The target is the small acid-soluble spore protein Tlp from Bacillaceae.

Target sequence: MWTNEKEEMKWLNLMTVQITLKKLEKMKDNTLKNMEAAEETMNNLDLKESDKKAIEAKNARRQESLGNIYEEIADEERDAKRR

Starting binder: SREELLRRIAEQTGDMAFALEGSTSPGVRKVRKQIEKLAEAVRNGDSLSLEEIKKALQDIIKDLEKLPGSIPIPYAIDGSEFLIEIIDTQLANN

A model of the two together, with the target as the first chain:
Amino acid sequence: MWTNEKEEMKWLNLMTVQITLKKLEKMKDNTLKNMEAAEETMNNLDLKESDKKAIEAKNARRQESLGNIYEEIADEERDAKRR
Amino acid sequence: SREELLRRIAEQTGDMAFALEGSTSPGVRKVRKQIEKLAEAVRNGDSLSLEEIKKALQDIIKDLEKLPGSIPIPYAIDGSEFLIEIIDTQLANN
Repeated sequence: MWTNEKEEMKWLNLMTVQITLKKLEKMKDNTLKNMEAAEETMNNLDLKESDKKAIEAKNARRQESLGNIYEEIADEERDAKRR
Repeated sequence: SREELLRRIAEQTGDMAFALEGSTSPGVRKVRKQIEKLAEAVRNGDSLSLEEIKKALQDIIKDLEKLPGSIPIPYAIDGSEFLIEIIDTQLANN
């Protein structure tokens, strides 16, 4: 009874971590894809400077989002190891 | 092609909804349902024009901007803006 509840809680926690990591990895991959598509647009078209600056600003925000996603992945992995 | 674009829209909106899943925030849940409805409508081949899809994405952005900026919120805004960008490119080429 006592041991069964502890094992169930541990299993539910591991499932929660796996779901959270899956969501974070998907967000990372999609953000990278969007950055790559934006870079291809800048490299393959003769864009006005204002258009290039808008794309660069979006990629700067994407880079910041990636940093936050990577930190959260590391936090989730660290929390999983301590349990 | 238009068909390929619609598949990308359905995939991206589905991914956005997945990122927002599990929130207890009523505002996040409402926007997630908006995104899911759009994704399902595109997947089912509903008679949505690209202009109508763009309008729905603009409405989704407005609702996301009202919410606190946890990690999935800026992600969903970026995804919606990206889709609007490729829709605008397609419309300009027609």

All structures and outcomes here were computed, and none was measured in an experiment.

## Trial 1: E81Q

The binder's E81, in helix 4, only grazed the target's R61. E81Q scored level with the parent sequence and was not kept. Glutamine grazed R61 too, so the charge apparently mattered little in this arrangement. The binder's D78 lost its hydrogen bond to target N34.

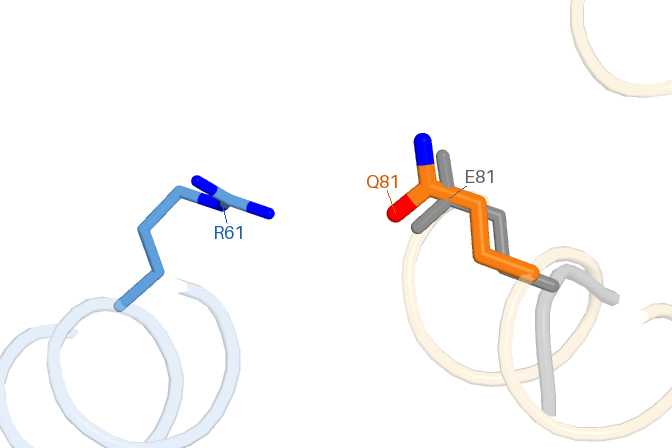
E81Q beside target R61, with the old side chain in gray, the new one in orange and target residues in blue. Each close-up shows one of several predicted models, with close polar atoms joined by dashes; only those that persist from model to model count as bonds in the text.

## Trial 2: A19E

A19, in binder helix 1, rested against target M27. A19E scored below the parent sequence and was dropped. The complex could not be modelled reliably, leaving the new contacts unknown. A longer, charged side chain may fit poorly against the nonpolar methionine.

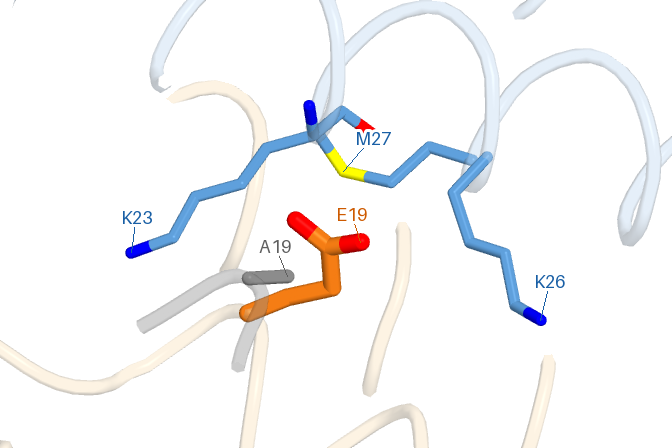
A19E with target K23, K26 and M27.

## Trial 3: D15E

In helix 1, the binder's D15 lay against target K26, formed a salt bridge with it and hydrogen-bonded to target N30. D15E was predicted to be harmless but was not adopted. Glutamate lost the packing yet kept both polar links, suggesting that either acid can serve here.

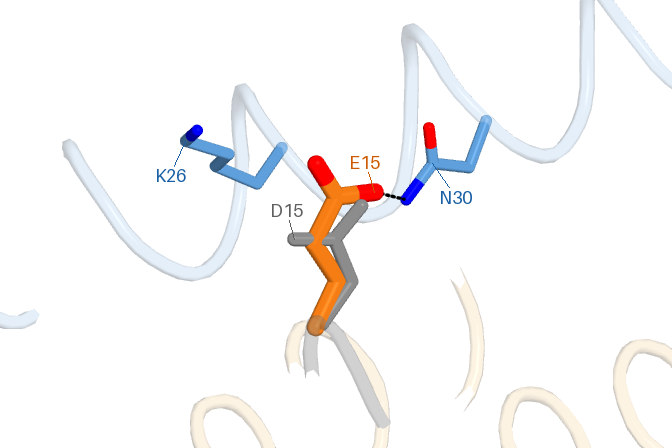
D15E with target K26 and N30.

## Trial 4: E21Q

The binder's loop residue E21 made a backbone hydrogen bond to target K23. E21Q left the score about unchanged, and the parent sequence stayed. The bond survived, as expected for one made through the backbone. Other contacts shifted to no net benefit, including a new salt bridge from binder E11 to target K33.

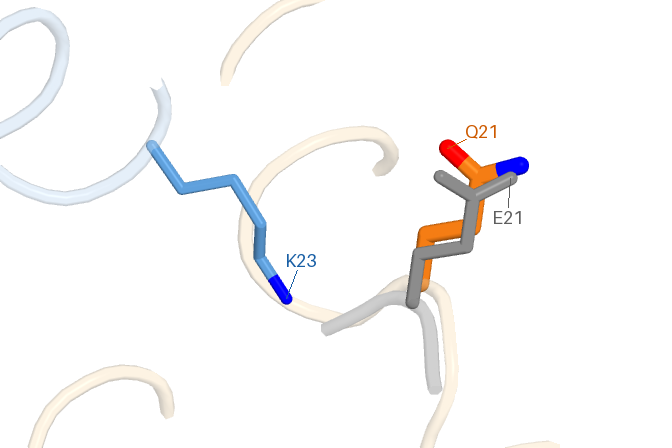
E21Q beside target K23.

## Trial 5: F82A

F82, in binder helix 4, leaned on target N34 and A37. F82A was predicted to bind more tightly and became the parent sequence. Alanine touched only N34, while the binder's F18 gained contact with target K26. Removing the bulky ring may have let the helices settle together more comfortably.

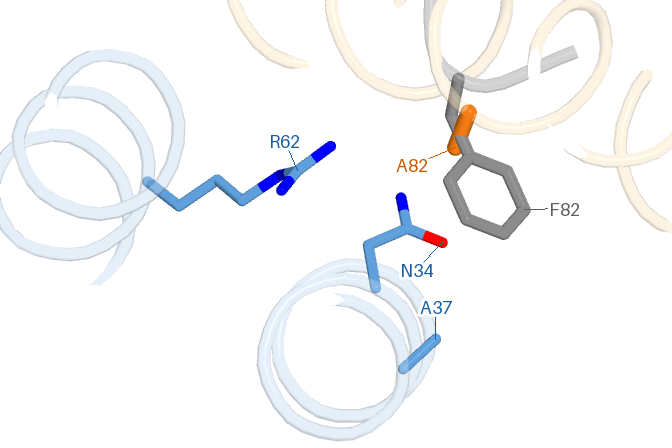
F82A with target N34, A37 and R62.

## Trial 6: F18L

The ring of F18, in binder helix 1, lay across target K22, K23 and K26. F18L was inferior by the score and was discarded. Leucine reached only K23, and binder I71 lost contact with target N68. Lysines have long hydrocarbon stems, which a broad ring probably covers better than leucine can.

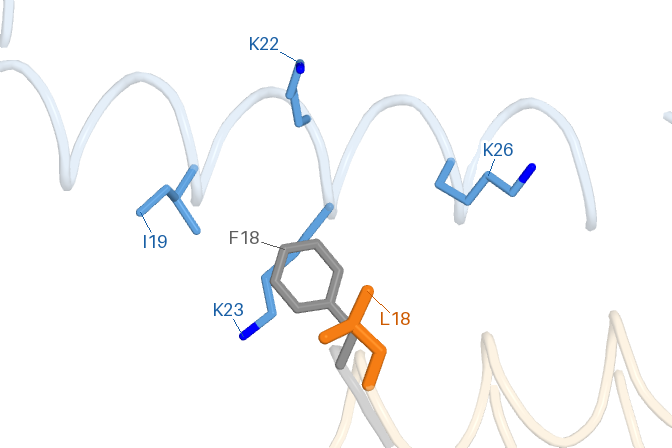
F18L with target I19, K22, K23 and K26.

## Trial 7: E85R

E85, in binder helix 4, formed a salt bridge with target K58. E85R scored far below the parent sequence and was rejected. Arginine merely brushed target I55. The swap removed the bridge and put a positive charge near the target's K58 and R62, where it was probably repelled.

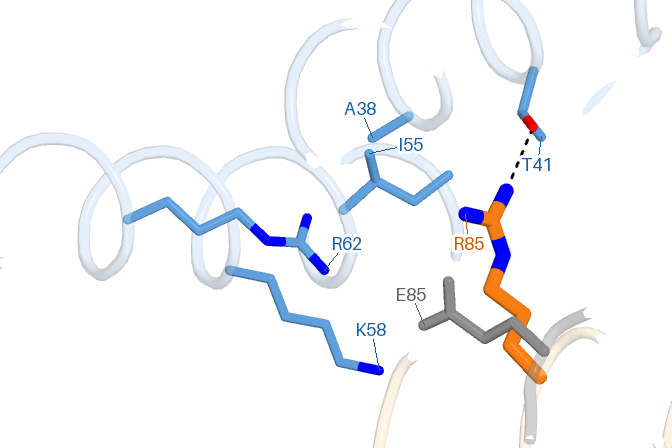
E85R with target A38, T41, I55, K58 and R62.

## Trial 8: F18W

The binder's F18 still spanned target K22, K23 and K26. With F18W the score held about steady, so phenylalanine stayed. Tryptophan covered all three lysines and added a backbone hydrogen bond to K23. Binder E85 gained a salt bridge to target R62, while binder D15 lost its bridge to K26. Either aromatic ring seemed adequate.

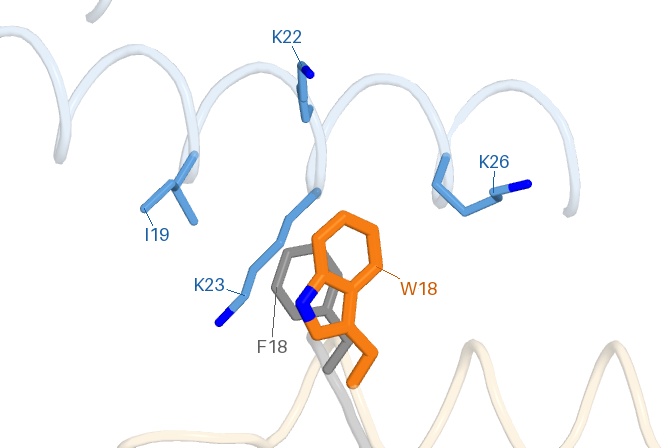
F18W with target I19, K22, K23 and K26.

## Trial 9: G79T

G79, in binder helix 4, had only glancing contact with target N34. G79T scored above the parent sequence and replaced it. Threonine hydrogen-bonded to N34, while binder D78 stopped doing so. The binder's Q12 also gained a hydrogen bond to N34 and contact with target N30. These links may explain the gain, as may replacing a flexible glycine within a helix.

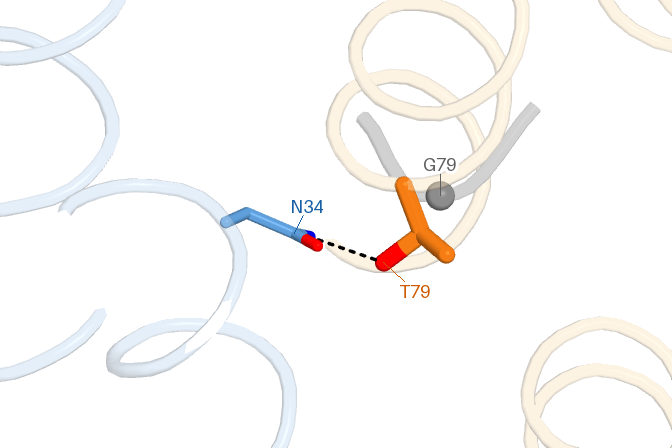
G79T beside target N34.

## Trial 10: E85K

The binder's E85 remained paired with target K58. E85K was predicted to bind more weakly and was not kept. Lysine found no lasting partner on the target. Binder E81 took over the bridge to K58, and binder D78 regained its bond to target N34, without making up the loss. As with arginine, a positive charge seemed ill suited to this basic patch.

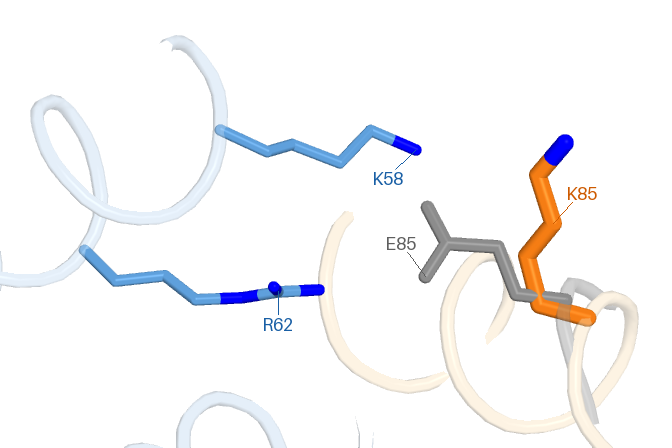
E85K with target K58 and R62.

## Trial 11: P74N

P74, in binder helix 4, made no persistent contact with the target. P74N was superior by the score and was carried forward. Asparagine only skimmed target S65, but contacts changed elsewhere: binder R8 hydrogen-bonded to target N34, binder D78 did so to S65, and binder E81 settled against target K58. The binder's T79 lost its bond to N34, and its E85 lost the bridge to K58. Proline constrains the backbone, so removing it may have let the helix seat differently.

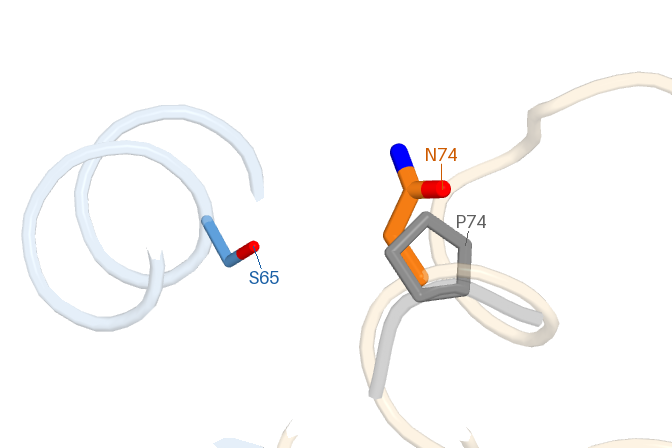
P74N beside target S65.

## Trial 12: E81H

By now the binder's E81 lay against target K58 and formed a salt bridge with target R61. E81H was predicted to be harmful and was dropped. Histidine kept the K58 contact but not the bridge. Binder D78 lost its hydrogen bonds to target R62 and S65, and binder T89 left target L45, although binder E85 paired with K58 again. The acid probably mattered more than in trial 1, when it only grazed R61, though histidine's shape may also have contributed.

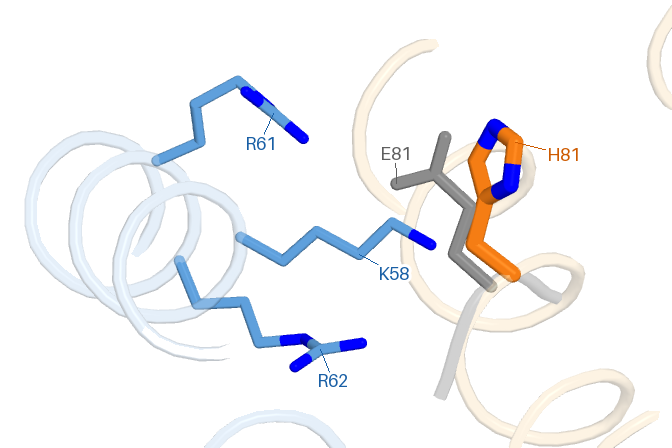
E81H with target K58, R61 and R62.

## Trial 13: I86L

I86, in binder helix 4, sat against target A37. I86L scored about the same as the parent sequence, which was retained. Leucine made only faint contact with A37, and binder D15 lost its packing against target K26. The exact shape of this nonpolar side chain seemed to matter little.

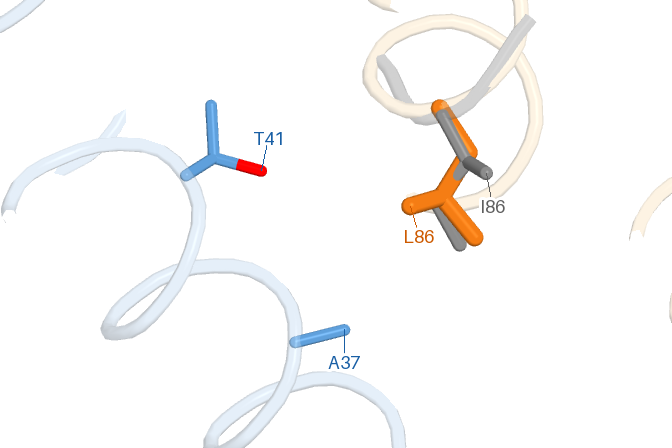
I86L with target A37 and T41.

## Trial 14: R8H

R8, in binder helix 1, hydrogen-bonded to target N34 and to the backbone of target K33. R8H was inferior by the score, so arginine stayed. Histidine held no stable contact, probably because it was too short to reach. Binder Q12 moved its hydrogen bond from N34 to target N30, binder T79 bonded to N34 again, and binder I86 lost contact with target A37.

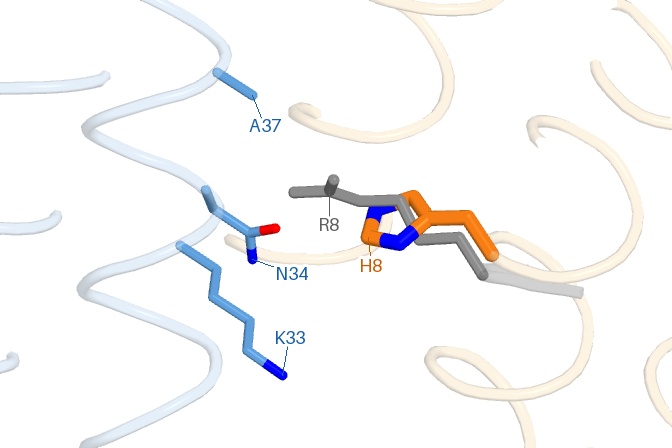
R8H with target K33, N34 and A37.

## Trial 15: D63N

D63, in binder helix 3, did not engage the target. D63N was predicted to be neutral and was not taken up. Asparagine made no lasting contact either, so the charge was probably too remote to matter.

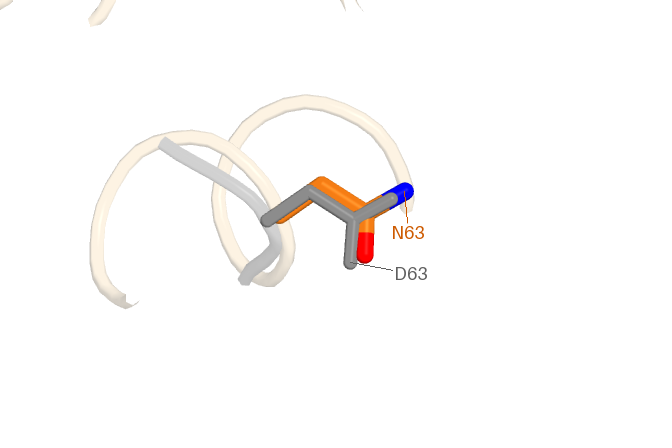
D63N, with no target residue near enough to be drawn.

## Trial 16: M16Q

Although it sat in helix 1, the binder's M16 had no regular partner on the target. M16Q scored on a par with the parent sequence and was set aside. Glutamine found no partner either, consistent with a position that contributes little to the interface.

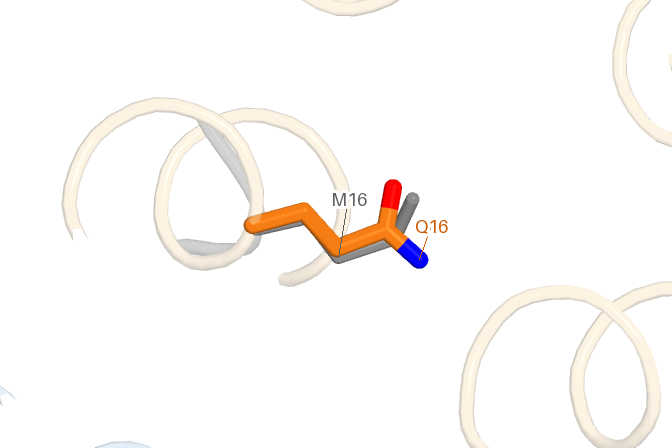
M16Q, with no target residue within drawing range.

## Trial 17: S25D

S25, in a binder loop, lay clear of the target. S25D was predicted to be harmless, and the parent sequence stood. Aspartate also stayed clear, suggesting that extra negative charge does little without a partner in reach.

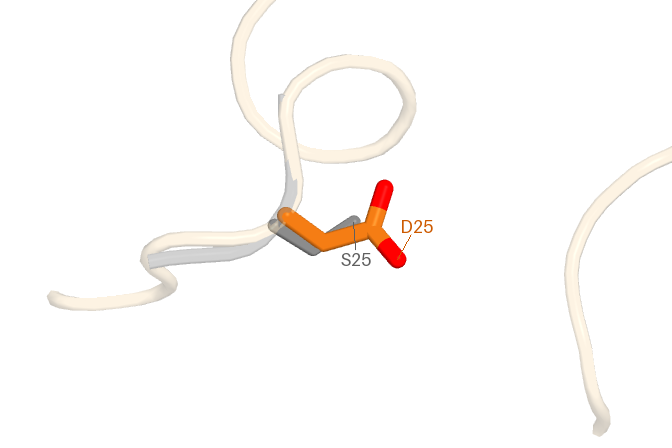
S25D, with no target residue close enough to show.

## The final design

The best design came from trial 11 and carried P74N+G79T+F82A. It scored far above the starting binder, and its interface was predicted with confidence.

Final binder: SREELLRRIAEQTGDMAFALEGSTSPGVRKVRKQIEKLAEAVRNGDSLSLEEIKKALQDIIKDLEKLPGSIPINYAIDTSEALIEIIDTQLANN

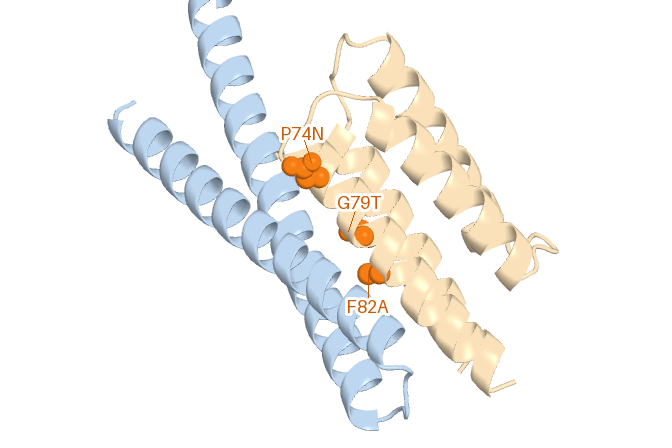
The final complex, with the target in pale blue, the binder in pale orange and side chains that differ from the start as orange spheres.

## What the predictions favor

Binder helices 1 and 4 carried the interface against a helical, largely basic target surface. In helix 1, the predictions favor arginine at position 8 to reach target K33 and N34, and an acid at 15 for target K26 and N30. They favor an aromatic ring at 18 across target K22, K23 and K26, and alanine over glutamate at 19 against target M27.

In helix 4, they favor glutamates at 81 and 85, which ended up bridging target R61 and R62, respectively. Asparagine did better than proline at 74, threonine better than glycine at 79, and alanine better than phenylalanine at 82. Either isoleucine or leucine served at 86. The binder's Q12, I71, Y75, D78 and T89 also contacted the target but were never varied, so their preferences remain unknown.

The predictions argue most strongly against a positive charge at binder position 85, especially arginine. They also disfavor histidine at 8 or 81, leucine at 18, and glutamate at 19.